# Editing a minibinder against a Paenibacillus tail assembly chaperone

Our target is a tail assembly chaperone from Paenibacillus: MAKSNKLTMAKLNAVDSKNNQRKTIYVTSENYEVNVHTYFRESLMEDAVTEYIALVEELRTQTELDDVLIRGTLSLFNVLVMKKFTDLPFPKQMDLGSLISISRKFMDNGITNEVINSFPKEELDKLEQRFKAAQQQAAKVIAEMAVASVAQAQEISDAG

We start from this minibinder: MRKKEEKKRKIVKLLRAAIRFAEKNNILSRELLEALKKMLENYASSDDDDDSKVRFVILLLVQYLAFNSSSEHAFDSSGKEEFADDFLRR

The two are predicted to dock like this:
Amino acid sequence: MAKSNKLTMAKLNAVDSKNNQRKTIYVTSENYEVNVHTYFRESLMEDAVTEYIALVEELRTQTELDDVLIRGTLSLFNVLVMKKFTDLPFPKQMDLGSLISISRKFMDNGITNEVINSFPKEELDKLEQRFKAAQQQAAKVIAEMAVASVAQAQEISDAG
Amino acid sequence: MRKKEEKKRKIVKLLRAAIRFAEKNNILSRELLEALKKMLENYASSDDDDDSKVRFVILLLVQYLAFNSSSEHAFDSSGKEEFADDFLRR
């Protein structure tokens, strides 16, 4: 009777559809509707980390350090969560500057706080652990660059 | 010449602020802090125009410090604004 429970395509699709857990929240005084994920798919979390790494590499090309860039850099985690796990409006193609600009709009209008506070803590904790791993790699890059800079300066001093 | 020196002063100020924050909050190892202090001293005394490595280190540090400061989660907006205010203080 229950000897075999083979995973069919129909059963896979049924299992997968249970991951489409969402709720509607309302933002601003106008009560605009925003749909937010209440379950974070593993693939979307992986995509968020991949996009974070690409944004970090884009920082390498920045020629000026201003307060807008520095504050915007701090918002990267939040804006990526909002991009992946809501239907908030984002341009289809985003560079670092565009992400910083739209992130500021969301923050100034209270949307960021309402959206972040709407996510289940368990799901945010899962995503935070993935970003923590990426941050550990960033620490290694910092250490490598600092050590290399010191070694290069010693070579110049020894040669002179 | 004046614009070059002003840019360098800002970069030195920012790296120094990041090092002080990391030291005050015990976020980085002693060895890394010492390497960063030497990087700062070498950059400040150098005539080299190339600031690309120091700029990138500053941007990586800012993200790392904000992520690892003692907030309840990485997505706490108020904690990040407090960090930014302290870091950019004039």
């Amino acid at each position: 009777m229950a000897k075999s429970n083979k995973l069919t395509m129909a059963k896979l699709n049924a299992v997968d559809s249970k991951n489409n857990q969402r709720k509607t929240i309302y933002v601003t005084s106008e009560n605009y509707e925003v749909n937010v994920h209440t379950y974070f798919r593993e693939s979307l979390m992986e995509d968020a980390v991949t996009e974070y790494i690409a944004l970090v590499e884009e920082l390498r090309t920045q020629t000026e350090l201003d307060d807008v860039l520095i504050r915007g850099t701090l918002s990267l985690f939040n804006v990526l969560v909002m991009k992946k796990f809501t239907d908030l409006p984002f341009p289809k193609q985003m560079d670092l500057g565009s992400l910083i600009s739209i992130s500021r709009k969301f923050m100034d209008n209270g949307i960021t706080n309402e959206v972040i506070n709407s996510f289940p803590k368990e799901e945010l904790d899962k995503l935070e652990q993935r970003f923590k791993a990426a941050q550990q790699q960033a620490a290694k890059v910092i250490a490598e660059m600092a050590v290399a800079s010191v070694a290069q300066a010693q070579e110049i001093s020894d040669a002179g | 010449m004046r614009k070059k020196e002003e840019k360098k002063r800002k970069i030195v100020k920012l790296l120094r602020a990041a090092i002080r924050f990391a030291e005050k909050n015990n976020i980085l190892s002693r060895e890394l802090l010492e390497a960063l202090k030497k990087m700062l001293e070498n950059y400040a005394s150098s005539d080299d125009d190339d600031d690309s490595k120091v700029r990138f280190v500053i941007l990586l540090l800012v993200q790392y410090l904000a992520f690892n400061s003692s907030s309840e989660h990485a997505f706490d907006s108020s904690g990040k604004e407090e960090f930014a205010d302290d870091f950019l203080r004039r």

Every structure and binding change we discuss is a computer prediction, not an experimental observation.

## L14Y

We begin in binder helix 1, where L14 rests against target L65 and I70. The binder bearing L14Y is predicted to engage the target more tightly than the starting design does.

Tyrosine keeps both contacts, reaches target D66 and hydrogen-bonds to target D67, although binder K10 loses a backbone hydrogen bond. The ring probably preserves the nonpolar packing while the hydroxyl adds a polar anchor. We keep this edit.

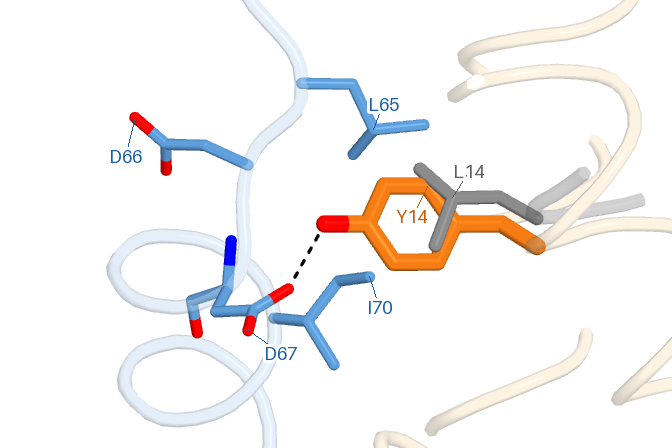
L14Y beside target L65, D66, D67 and I70, with the old side chain gray, the new one orange and target residues blue. Here and below, any dashes link polar atoms that lie close in one sampled model; the discussion ignores those that don't recur across predictions.

## L36K/M39F/E81Q

In helix 2, binder L36 and M39 share target A146, and M39 also meets target S149. In helix 4, binder E81 pairs with target R71. Predicted binding under L36K/M39F/E81Q is greatly impaired.

Lysine hardly reaches the target, helix 2 loses packing on target A146, and the salt bridge becomes a hydrogen bond. Charge on a nonpolar face may be costly, but we cannot separate the three edits.

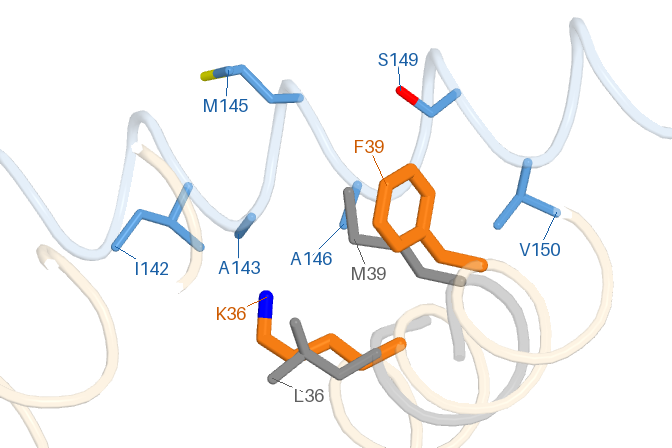
L36K and M39F near target I142, A146 and S149.

## K10Y/F56W/D85E

Binder K10 grazes target L65 and D66. Binder F56, in helix 3, lies against target V56, L59, R60 and M145, and binder D85 pairs with target R71. This mutant should bind about as well as the best design so far.

Tryptophan keeps the same partners, suggesting room for a larger ring, while tyrosine stays peripheral. Glutamate loses the salt bridge, perhaps offset by a new one between binder K13 and target D67. We leave these edits behind.

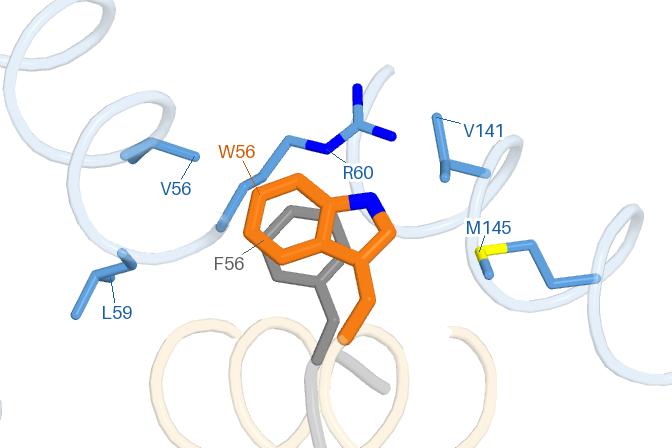
F56W among target V56, L59, R60 and M145.

## L32E/F75N/D76N

Binder L32 touches target I142 and A143. In the binder's loop, F75 nestles among target residues including F77, V81, L124 and F131, while binder D76 has no steady partner. When introduced, L32E/F75N/D76N impairs predicted binding.

All three new side chains merely brush the target. Removing the ring from its hydrophobic pocket is a likely cause, though the lost leucine may contribute.

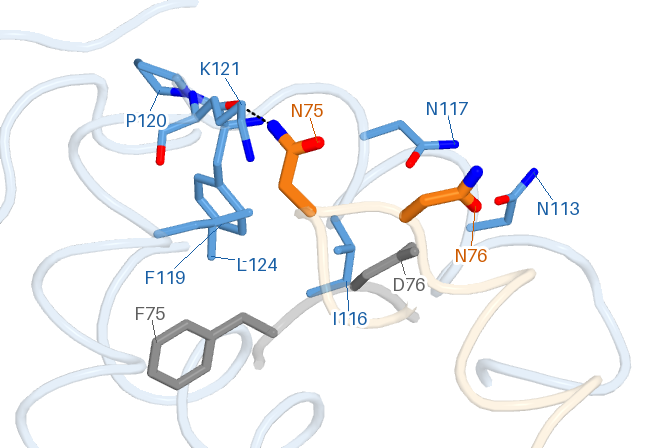
F75N and D76N near target I116, N117 and K121, with the old binder laid onto the new pose.

## Q63N

Now take binder Q63 in helix 3, which hydrogen-bonds to target Y52 and touches target T73. The binder bearing Q63N is expected to engage the target about as tightly as the best design so far.

The shorter amide bonds to target T73 instead, so one polar contact apparently replaces another. We stay with glutamine.

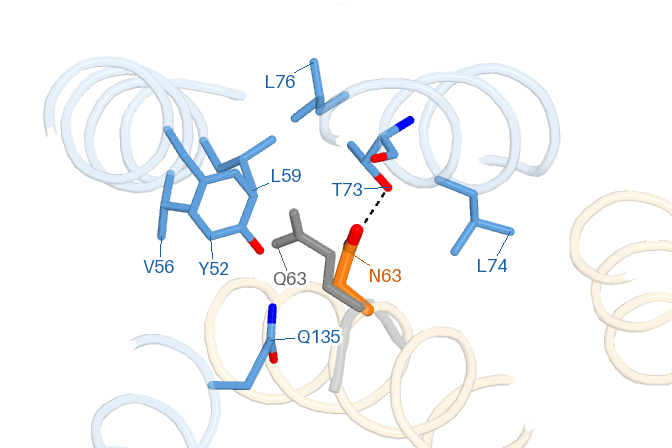
Q63N beside target Y52 and T73.

## L59A/L60I/S77N

Binder L59 sits against the target's own L59, L65 and L69. Binder L60 meets target V141 and I142, and binder S77 hydrogen-bonds to target N78. Modelled binding under these edits is impaired.

Isoleucine finds partly different partners and asparagine keeps the hydrogen bond, but alanine reaches only target L59. An underfilled hydrophobic patch is a plausible explanation.

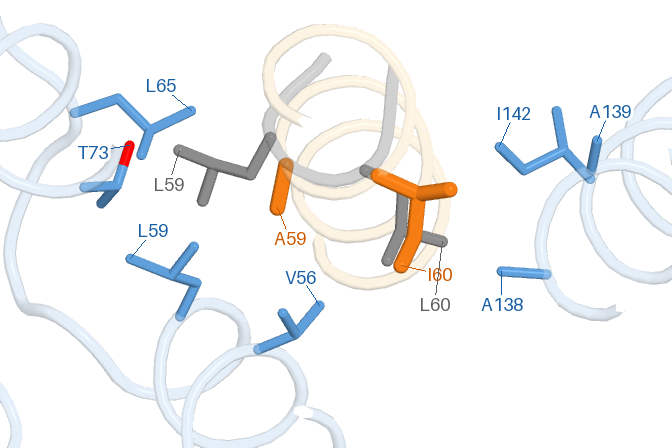
L59A and L60I near target V56, L59, L65 and I142.

## L61W/S78E/L88F

Binder L61 contacts target I142, binder S78 skims target N113, and binder L88 covers target D67, I70 and R71. This mutant should bind far less avidly than the best design so far.

Phenylalanine keeps its predecessor's partners and glutamate finds none. Both tryptophan and binder L32 lose their packing against target I142. The bulky indole may disturb the helices, though the contacts don't fully explain so large a loss.

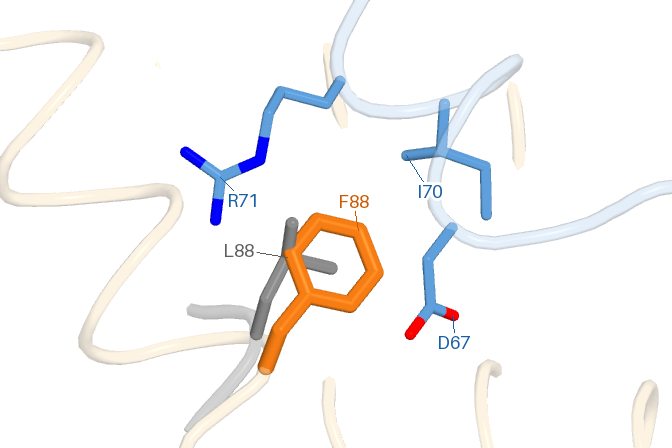
L88F against target D67, I70 and R71.

## M39A/Q63R/S77N

Here binder M39 starts against target A146 and S149, while binder Q63 and S77 bond to target Y52 and N78, respectively. Together, these edits severely impair predicted binding.

The binder cannot be placed reliably, so we have no new contacts to read. Lost methionine packing and a long, charged arginine are both possible causes.

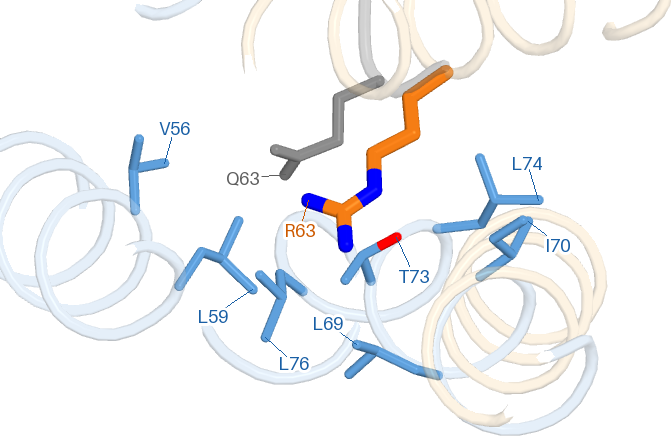
Q63R near target L59, T73 and L74, with the mutant laid onto the earlier design's pose.

## R55I/F56Y/A66L

Along helix 3, binder R55 bonds to the backbone of target Q62 and touches target T63 and L65. Binder F56 lies on the patch around target R60, and binder A66 scarcely reaches target L74. The binder bearing these edits is predicted to engage the target more tightly than the best design so far.

Isoleucine lines the target loop from Q62 to L65, and binder S52 takes over the backbone bond. Tyrosine keeps most of the ring's contacts, and leucine settles against target L74. Fuller nonpolar packing probably helps, although no single edit can claim the credit. We carry all three forward.

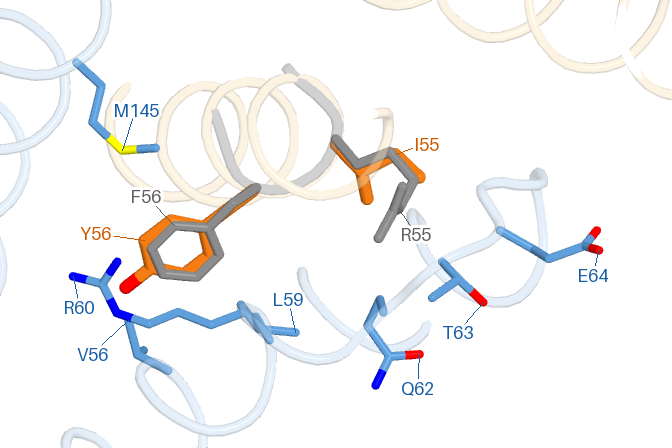
R55I and F56Y near target R60, Q62, T63, E64 and M145.

## L59S

Binder L59 now touches target L59, Q62, L65, L69 and T73. Computed binding under L59S is sharply impaired.

Serine retains only target L59. This lone edit shows that the position matters, probably because a small polar side chain leaves a hydrophobic hollow unfilled. That fits the earlier alanine mutant.

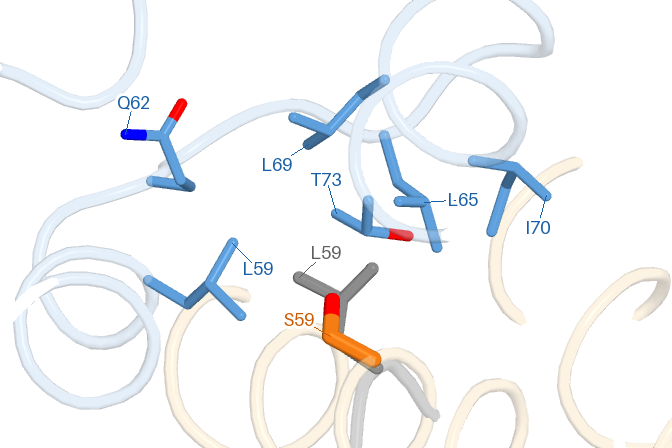
L59S among target L59, Q62, L65, L69 and T73.

## Y14H/K53P/E81D

Binder Y14 bonds to target D67, binder K53 leans on target M145, and binder E81 pairs with target R71. This mutant should bind much less avidly than the best design so far.

No dependable complex emerges. Proline may distort helix 3, and the shorter histidine and aspartate may miss their partners, but that is inference from chemistry alone.

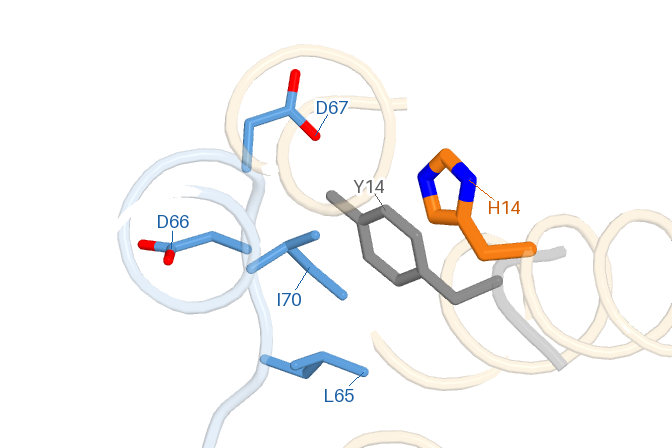
Y14H near target L65, D67 and I70, with the mutant superimposed on the earlier design's pose.

## L60Y/Q63R/R89E

Binder L60 rests on target V141 and I142, binder Q63 bonds to target Y52, and binder R89 has no lasting contact. Introducing these edits greatly impairs predicted binding.

Again the binder's placement is uncertain. Two larger side chains on helix 3 could crowd the interface, but we have no contacts to confirm it.

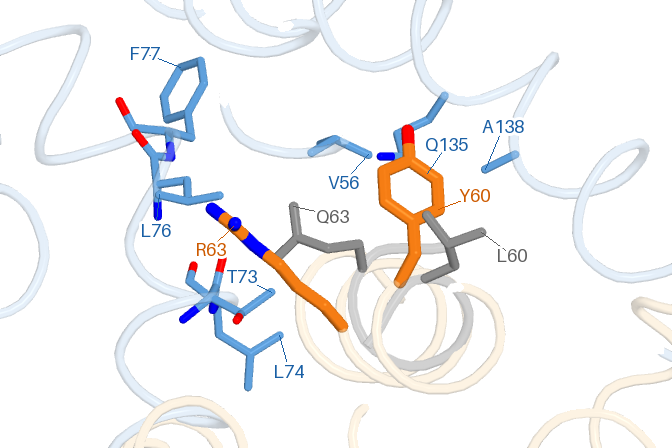
L60Y and Q63R near target V56, T73 and A138, with the mutant overlaid on the earlier design's pose.

## S52D/Q63R/E81W

Binder S52, Q63 and E81 make polar links to target Q62, Y52 and R71, respectively. The binder bearing these edits is expected to engage the target less tightly than the best design so far.

Arginine hydrogen-bonds to target Y52 and T73, so it can fit here. Aspartate touches target T63 but loses the backbone bond, and tryptophan trades the salt bridge for packing against target L74 and S75. Those lost polar links may explain the decline.

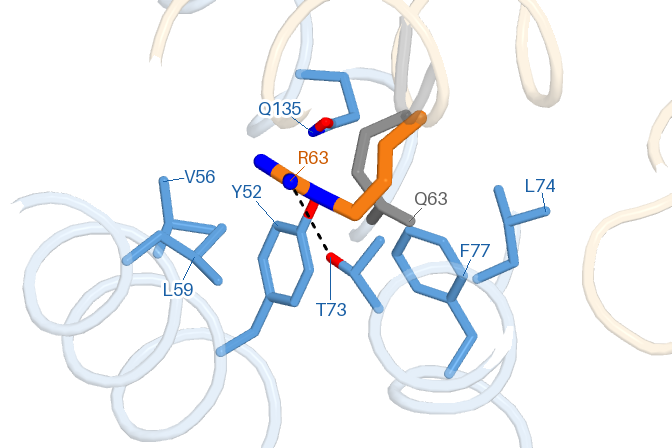
Q63R beside target Y52, V56, T73 and F77.

## K7H/L59H/Y64S

Binder K7 bonds to the backbone of target T63, binder L59 fills its hydrophobic hollow, and binder Y64 touches target A139. Predicted binding under these edits is impaired.

Binder H7 and S64 make only glancing contact. Binder H59 still meets target L59, L65 and L69, but its polar ring probably suits them less well than leucine. Any of the three could contribute.

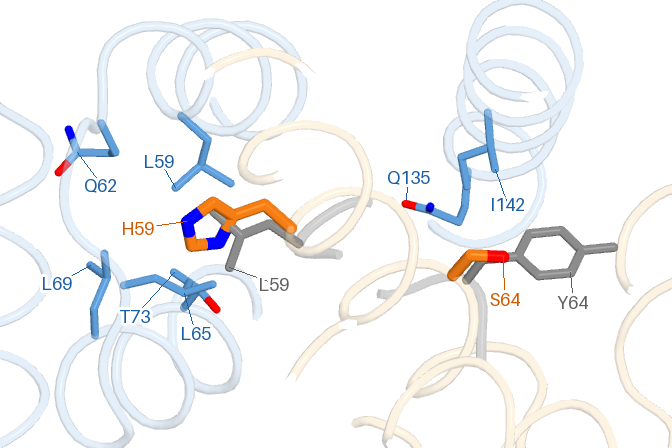
L59H and Y64S near target L59, L65, L69 and Q135.

## Q63Y/F75K/D76Q

Binder Q63 bonds to target Y52, binder F75 contacts target F77, N78 and E128, and binder D76 remains unpartnered. This mutant should bind far less avidly than the best design so far.

We get no trustworthy arrangement to inspect. Lysine would put charge into a largely hydrophobic pocket, and tyrosine may be too bulky and rigid to replace glutamine.

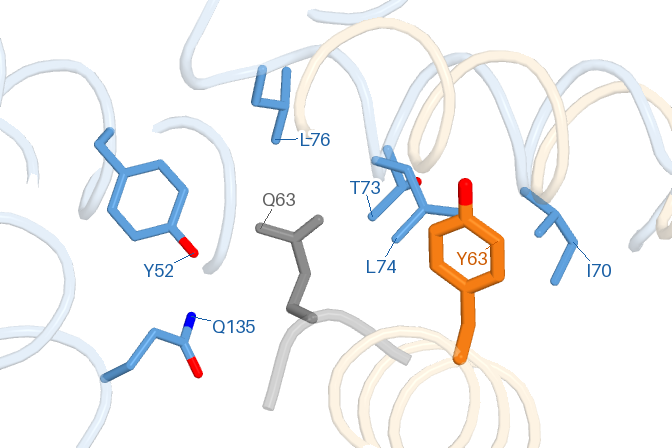
Q63Y near target Y52, T73 and L74, with the mutant laid onto the earlier design's pose.

## H73N/A74I/S77Q

Binder loop residues H73 and A74 have no steady partners, and binder S77 now only skims target N78, T112 and N113. When introduced, H73N/A74I/S77Q improves predicted binding.

Isoleucine reaches target F77, E128 and F131, and binder F75 regains target F131. Glutamine bonds to target N78 and touches target M107, while asparagine stays marginal. The two longer side chains plausibly close gaps, though neither is tested alone. We keep all three edits.

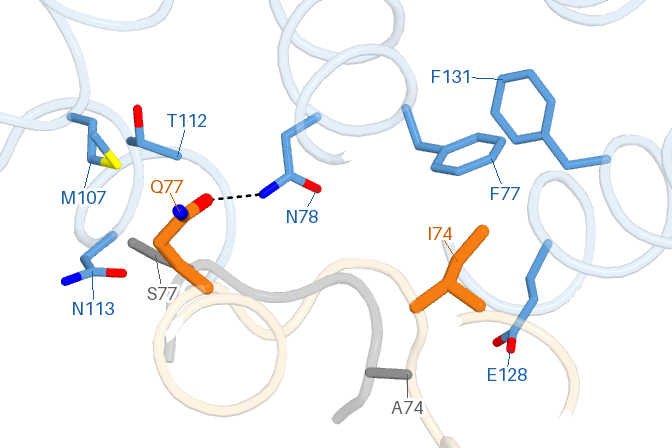
A74I and S77Q near target F77, N78, M107, E128 and F131.

## What this target wants from a binder

Our best design combines L14Y, R55I/F56Y/A66L and H73N/A74I/S77Q. Its interface is modelled with confidence, and its predicted binding is far better than at the start.

Here is its sequence: MRKKEEKKRKIVKYLRAAIRFAEKNNILSRELLEALKKMLENYASSDDDDDSKVIYVILLLVQYLLFNSSSENIFDQSGKEEFADDFLRR

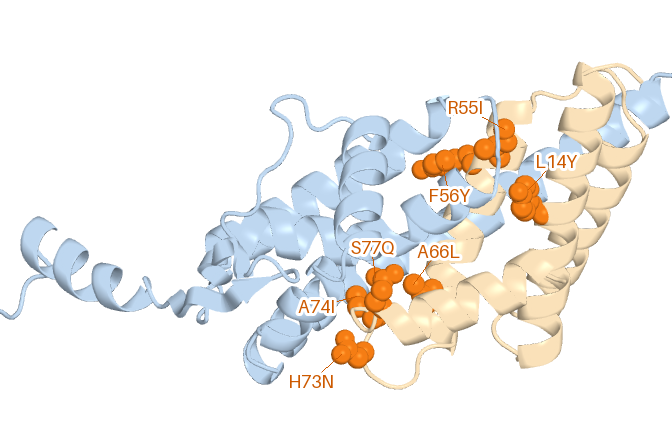
The final complex, with the target pale blue, the binder pale orange and side chains that differ from the start as orange spheres.

The predictions favor well-filled hydrophobic patches. That means leucine at binder position 59, facing target L59, L65 and L69, and, on evidence from combined edits, phenylalanine at 75 and leucines at 32, 36 and 61 around target I142. Aliphatic side chains at binder 55, 66 and 74 extend this packing, and binder 56 accommodates several aromatic rings.

Around that core, they favor polar groups that reach a partner: binder Y14 to target D67, an amide at binder 63 to target Y52 or T73, binder Q77 to target N78, and binder E81 to target R71.

They disfavor small or polar replacements at binder 59. Charge on the hydrophobic contacts, proline in helix 3, and bulkier residues at binder 60, 61 or 63 also look worth avoiding, though we see each only alongside other edits.